Mutating a minibinder against tRNA 2-thiouridine synthesizing protein A

The target was tRNA 2-thiouridine synthesizing protein A from the Terrabacteria group.

Target sequence: MKNKVILVSSDQLGAGDKELGETILETFFTLLKQREEKPVAIFCMNRGVLTMTDESLISVHLRELADQGVPVLACKTCVEYYKIQDQLTSGELSSMNKFIELASKYDILTIS

Starting minibinder: NEEEREHARMIRFLLQILPMMKEEDRAMERRVEEAQRGGDHEEERRLREERRRFRRMMRKFYRLLMKYMRGEASEGEMREIMELVREFFRMMAQ

Computed backbone of the complex, before any changes:
Amino acid sequence: MKNKVILVSSDQLGAGDKELGETILETFFTLLKQREEKPVAIFCMNRGVLTMTDESLISVHLRELADQGVPVLACKTCVEYYKIQDQLTSGELSSMNKFIELASKYDILTIS
Amino acid sequence: NEEEREHARMIRFLLQILPMMKEEDRAMERRVEEAQRGGDHEEERRLREERRRFRRMMRKFYRLLMKYMRGEASEGEMREIMELVREFFRMMAQ
């Protein structure tokens, strides 16, 4: 994990059954936060920013990862599109330029 | 010992509540969608806000449940868990 950035582009893991994809994503972050090695950062965009809100069970895990020192970054355009600026429980606003910078240095593990 | 057995029983009970809350969230989503399709924008807005409040409750329950399972929940946090369970069942009784 130490050389990876996790791109969260969806609020489900895998394009398929919504309930199953939501559950698998919950499991992924539950297990990720228990690992000793952490990703360099977690970058959320598109529907992935919805995982960062006070309505998402995933944001519980993202907050804990942030408390463990993992930067959790949100695409500002996406946050504005969904109008969730006031609902974010973790992470900070960032940009596509920042994502490109990270991708130039690190491997990307994509959740979509 | 008896404390460990009580803890395990409480975890099993609380773990049964989470899927019930998730099922209710899906039911709320369907009601929002029905109002949207019907063009009733005032009802849609009301139902979306109701669902938002419910999802925040479910998230708080989820967060506290994980602390409890790790043995990290305070007595006050345990009281909060039980209050959330009671609130959920009161809501379901309506």
């Amino acid at each position: 994990m130490k050389n990876k950035v996790i791109l969260v582009s969806s609020d489900q893991l895998g394009a398929g059954d919504k309930e199953l994809g939501e559950t698998i994503l919950e499991t992924f972050f539950t297990l990720l936060k228990q690992r000793e090695e952490k990703p360099v950062a977690i970058f959320c965009m598109n529907r992935g920013v919805l995982t960062m809100t006070d309505e998402s069970l995933i944001s519980v895990h993202l907050r804990e990862l942030a408390d463990q020192g993992v930067p959790v970054l949100a695409c500002k355009t996406c946050v504005e599109y969904y109008k969730i600026q006031d609902q974010l429980t973790s992470g900070e606003l960032s940009s596509m330029n920042k994502f490109i910078e990270l991708a130039s240095k690190y491997d990307i593990l994509t959740i979509s | 010992n008896e404390e460990e057995r009580e803890h395990a029983r409480m975890i099993r009970f609380l773990l049964q509540i989470l899927p019930m809350m998730k099922e209710e969230d899906r039911a709320m989503e369907r009601r929002v969608e029905e109002a949207q399709r019907g063009g009733d924008h005032e009802e849609e807005r009301r139902l979306r806000e109701e669902r938002r409040r419910f999802r925040r409750m479910m998230r708080k329950f989820y967060r506290l449940l994980m602390k409890y399972m790790r043995g990290e929940a305070s007595e006050g946090e345990m009281r909060e868990i039980m209050e959330l369970v009671r609130e959920f069942f009161r809501m379901m009784a309506q």

All structures and binding effects described here were computed, not measured.

The first trial, R26->Q + R59->T + Y62->Q, was predicted to weaken binding greatly. In the starting design, the first template, R26 formed a salt bridge with target E19, R59 hydrogen bonded to target S56, S59 and T89, and Y62 lay against target L57, V60 and H61. The variant could not be placed reliably, and the blame could not be divided among its mutations.

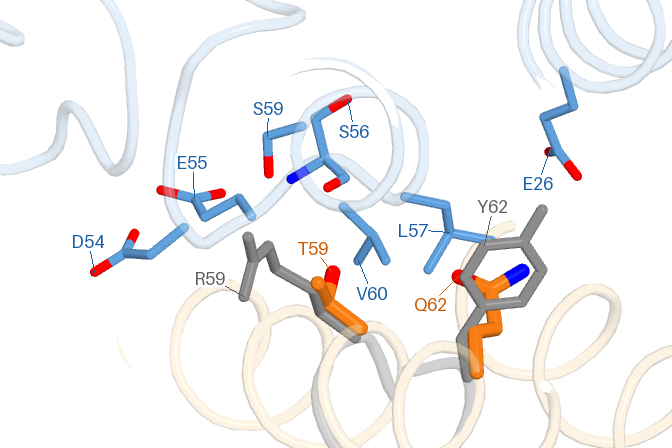
R59->T and Y62->Q overlaid on the template's pose near target D54, S56, L57 and V60, with old side chains gray, new ones orange and target residues blue. Only one of the repeated predictions is pictured each time, with dashes for its possible hydrogen bonds; the discussion ignores those that don't recur across predictions.

With R52->T alone, the modelled interface deteriorated sharply. R52, on the binder's second helix, had rested against E55 in an acidic target loop. Threonine is short and neutral, so lost reach or lost charge may explain why no dependable pose emerged.

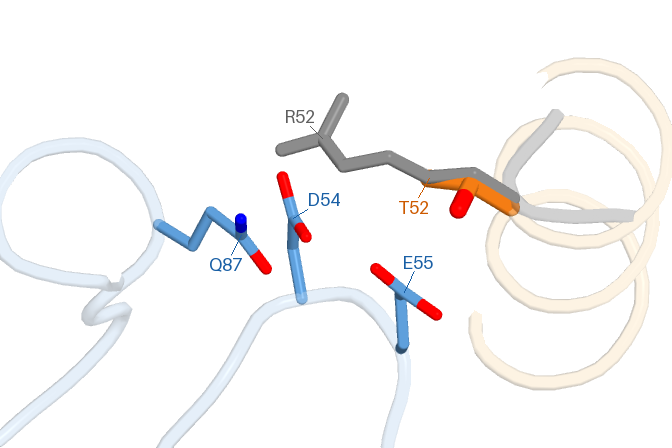
R52->T superimposed on the template's pose, with target D54, E55 and Q87.

Next, R55->H + Y62->K + R70->K ranked far worse. Binder R55 had held target E55 by both side chain and backbone, while R70 paired with target E64. Histidine is shorter than arginine and mostly uncharged, and lysine lacks the flat ring that Y62 offered target L57 and V60. Either could have contributed to the uncertain placement.

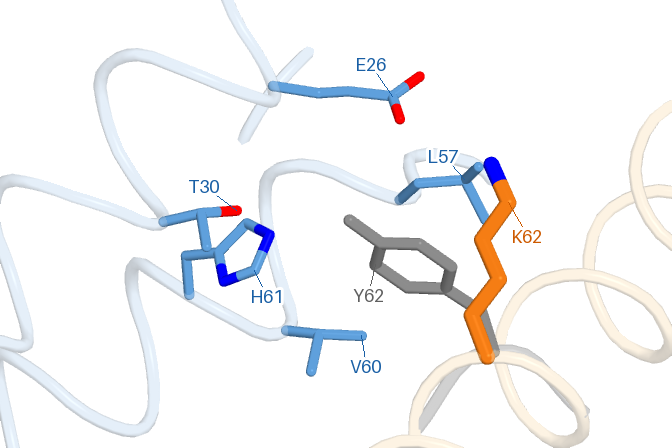
Y62->K shown in the template's pose, near target L57, V60 and H61.

Predicted affinity decreased steeply with K22->R + E29->K + R52->I, and the binding mode became unclear. On the binder's first helix, K22 had formed a salt bridge with target E26, and E29 with target K18. The mutations kept the charge at 22 but reversed it at 29, probably creating repulsion. They also removed R52, whose replacement had already been costly by itself.

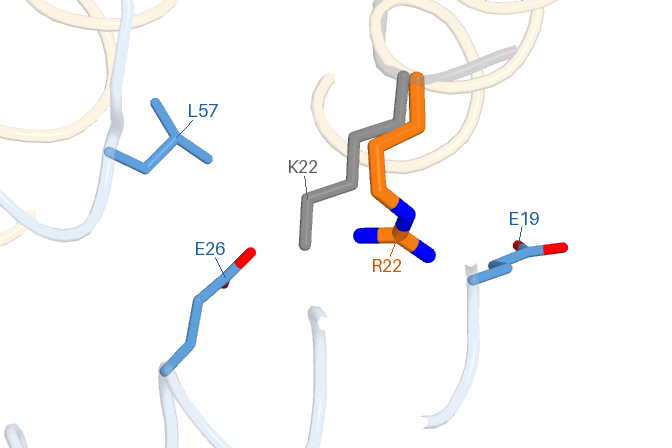
K22->R overlaid on the template's pose, with target E19, E26 and L57.

The combination K22->N + R26->L + E29->Q also ranked much worse. It neutralized the first-helix partners of target E26, E19 and K18, and no convincing complex was found. Since the second helix was untouched, these charge pairs seemed to matter as a group.

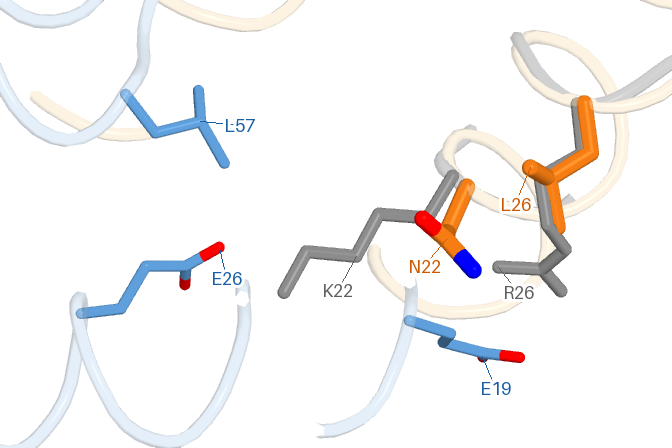
K22->N and R26->L in the template's pose, near target E19, E26 and L57.

M66->L improved the modelled interface and was carried into the template. The methionine, on the second helix, had only grazed target K33 and H61, and leucine brushed V60 as well. A branched, less flexible hydrophobic side chain may have suited this edge, though such light contacts explained little.

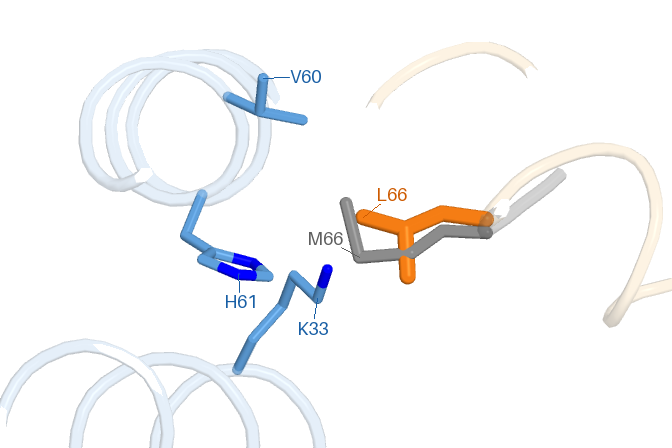
M66->L beside target K33, V60 and H61.

For R55->P, predicted binding was greatly reduced, with no trustworthy pose. Proline could supply neither the arginine's salt bridge to target E55 nor its hydrogen bond to that residue's backbone. It also tends to kink helices, so the damage could have come from the binder's shape as well as from lost contacts.

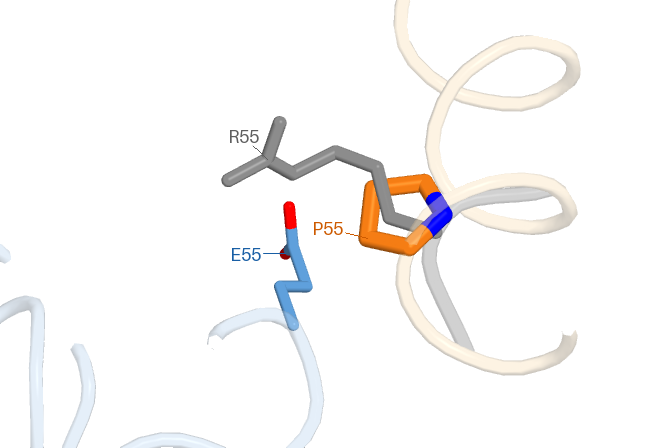
R55->P superimposed on the template's pose, opposite target E55.

L66->E was predicted to weaken binding severely, and the complex could not be modelled with confidence. The leucine had lightly touched target K33, V60 and H61. Glutamate might have paired with that lysine, but it also brought a negative charge near hydrophobic V60 and acidic E64. Of the side chains tried at binder position 66, the nonpolar ones fared better.

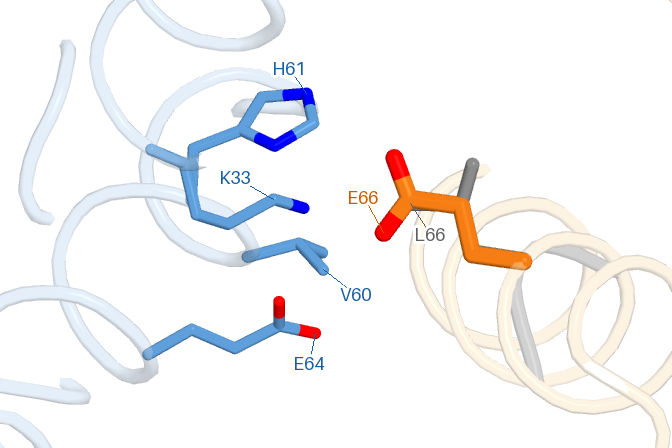
L66->E shown in the template's pose, among target K33, V60, H61 and E64.

With K22->M + R59->H + R70->N, predicted affinity decreased drastically. The binder lost its charged partners for target E26 and E64, and histidine was probably too short to span target D54, S56, V60 and T89 as R59 had. The pose was left uncertain, and no single mutation could be held responsible.

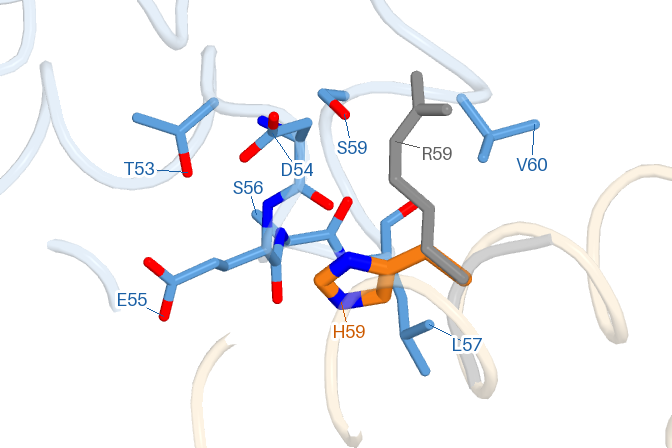
R59->H overlaid on the template's pose, near target D54, S56, S59 and V60.

The modelled interface deteriorated badly under R52->K + R55->E + R56->E. These arginines had faced target D54 and E55, with R56 bridging to D54 and R55 to E55. Turning two of them into glutamates set acid against acid, a likely reason why the variant had no clear placement.

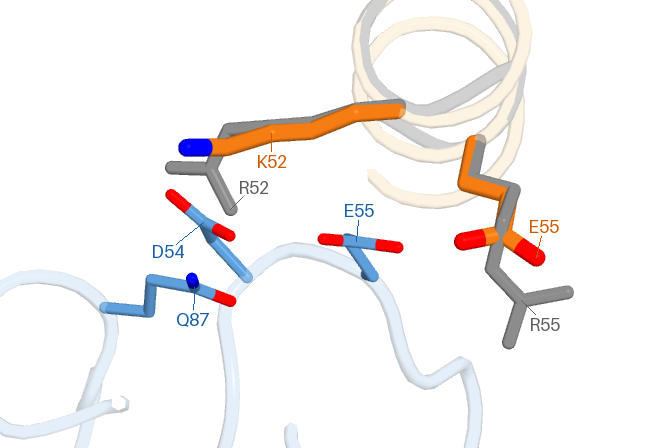
R55->E and R52->K in the template's pose, facing target D54, E55 and Q87.

R56->K + R59->I + Y62->G ranked far below the template and gave no reliable complex. Lysine preserved the charge beside target D54, but isoleucine could not make the side-chain hydrogen bonds of R59. Glycine removed the ring that had covered target L57, V60 and H61, and may have loosened the helix too.

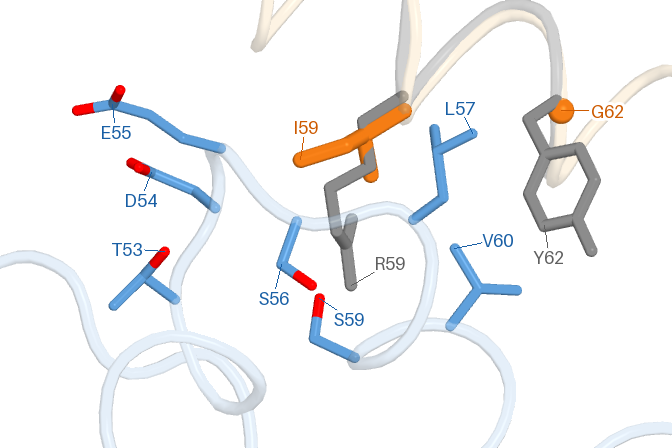
R59->I and Y62->G superimposed on the template's pose, near target D54, S56, L57 and V60.

Predicted binding was improved by R26->Y + D40->R + M58->R, and all three joined L66 in the template. Y26 gave up the salt bridge to target E19 but lay against E19 and E22, hydrogen bonding to the latter. R58 settled against target L57, which methionine had only skimmed, presumably using the nonpolar stem of its side chain. Binder position 40, in a loop, made no lasting contact before or after, and R55 lost its hydrogen bond to the backbone of target E55. The new contacts may have outweighed the losses, but no mutation was tested separately.

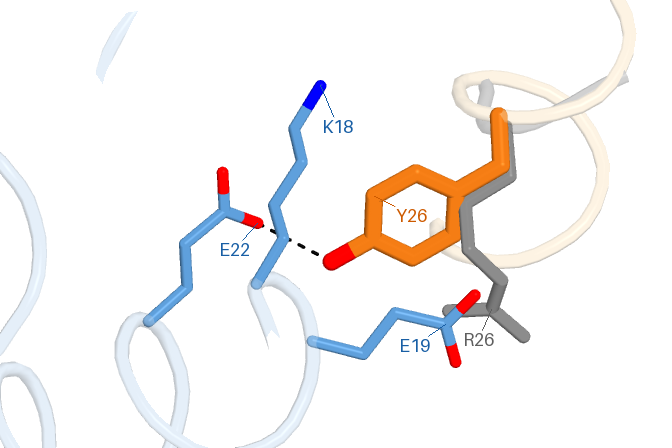
R26->Y beside target K18, E19 and E22.

A large decrease in predicted affinity followed R56->K + R59->P + Y62->N, along with an unresolved pose. In the template, R56 lay against target D54, R59 hydrogen bonded to target S59 and T89, and Y62 hydrogen bonded to target E26 and H61. Proline probably distorted the helix here, while asparagine was likely too small to stand in for tyrosine.

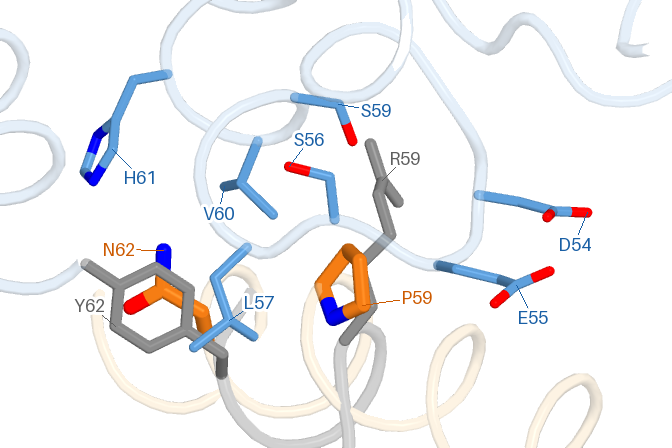
R59->P and Y62->N overlaid on the template's pose, near target S56, L57, S59, V60 and H61.

R59->K ranked far worse. The lysine still hydrogen bonded to target S59 and T89 and even formed a salt bridge with D54, but it no longer fitted snugly against S56 and T89. This suggested that arginine's broad, flat tip mattered here, and that positive charge alone was not enough.

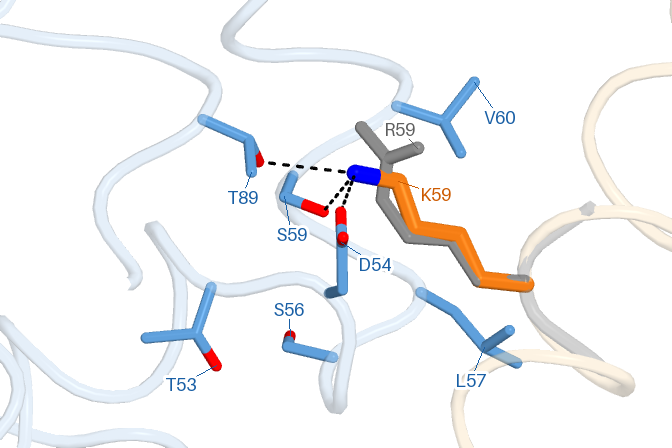
R59->K among target D54, S56, S59, V60 and T89.

Predicted binding was essentially unchanged by E34->A + R63->E + M91->L, so the template was kept. Binder positions 34 and 91, on the first and third helices, had no persistent contact with the target in either form. E63 leaned on target V60 as R63 had, suggesting that this contact depended little on charge.

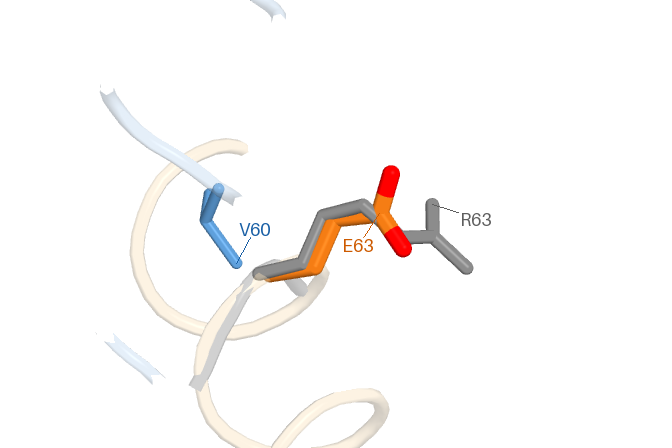
R63->E next to target V60.

K22->M + Y26->I + R63->K was predicted to weaken binding greatly, and its placement was uncertain. Methionine could not keep the salt bridge to target E26, nor isoleucine the hydrogen bond to target E22. Binder position 63 had just accepted a charge reversal, so the first-helix mutations were the likelier cause.

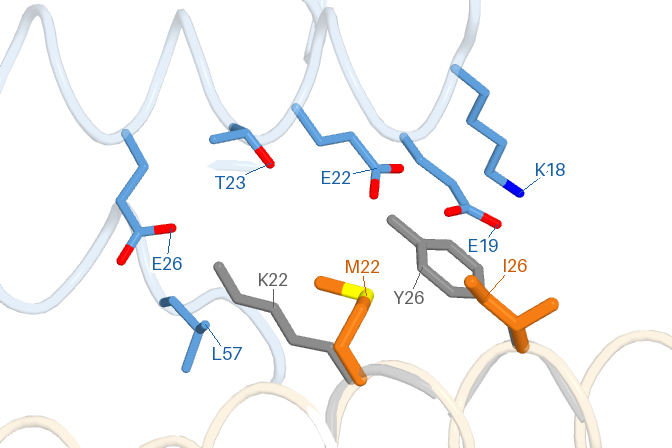
K22->M and Y26->I shown in the template's pose, near target E19, E22, E26 and L57.

The best design overall carried R26->Y + D40->R + M58->R + M66->L. It ranked better than the start and had a confidently predicted interface.

Final minibinder: NEEEREHARMIRFLLQILPMMKEEDYAMERRVEEAQRGGRHEEERRLREERRRFRRMRRKFYRLLLKYMRGEASEGEMREIMELVREFFRMMAQ

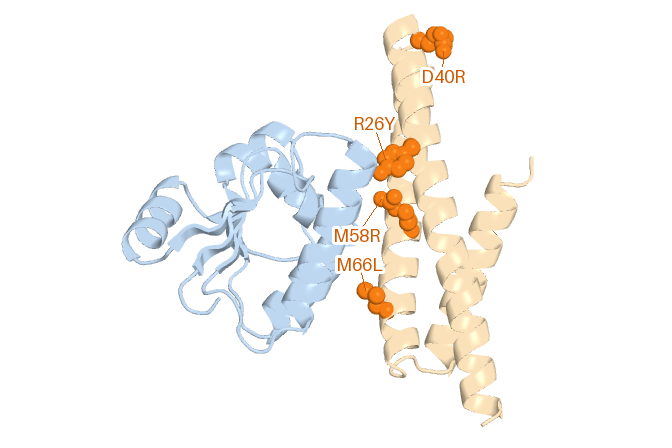
The whole final complex, with the target pale blue, the binder pale orange and side chains that differ from the start as orange spheres.

The predictions favored a binder whose second helix set arginines along the target's acidic D54 and E55 loop. Single mutations supported R52, R55 (tested alone only against proline) and especially R59, which reached target S59 and T89 and could not be replaced even by lysine. Beside them, the target's L57, V60 and H61 patch appeared to suit a tyrosine at binder position 62, a leucine at 66 and a long side chain such as arginine at 58.

The best model also matched binder K22 to target E26, binder E29 to target K18 and binder R70 to target E64, and laid binder Y26 over target E19 and E22. These positions, like 56, 58 and 62, were changed only in combinations, so their individual worth was less certain. Binder position 63 seemed tolerant. The predictions argued against acids facing the acidic loop or at position 66, prolines in the second helix, smaller replacements for R52, R59 or Y62, and stripping the first helix of its polar contacts.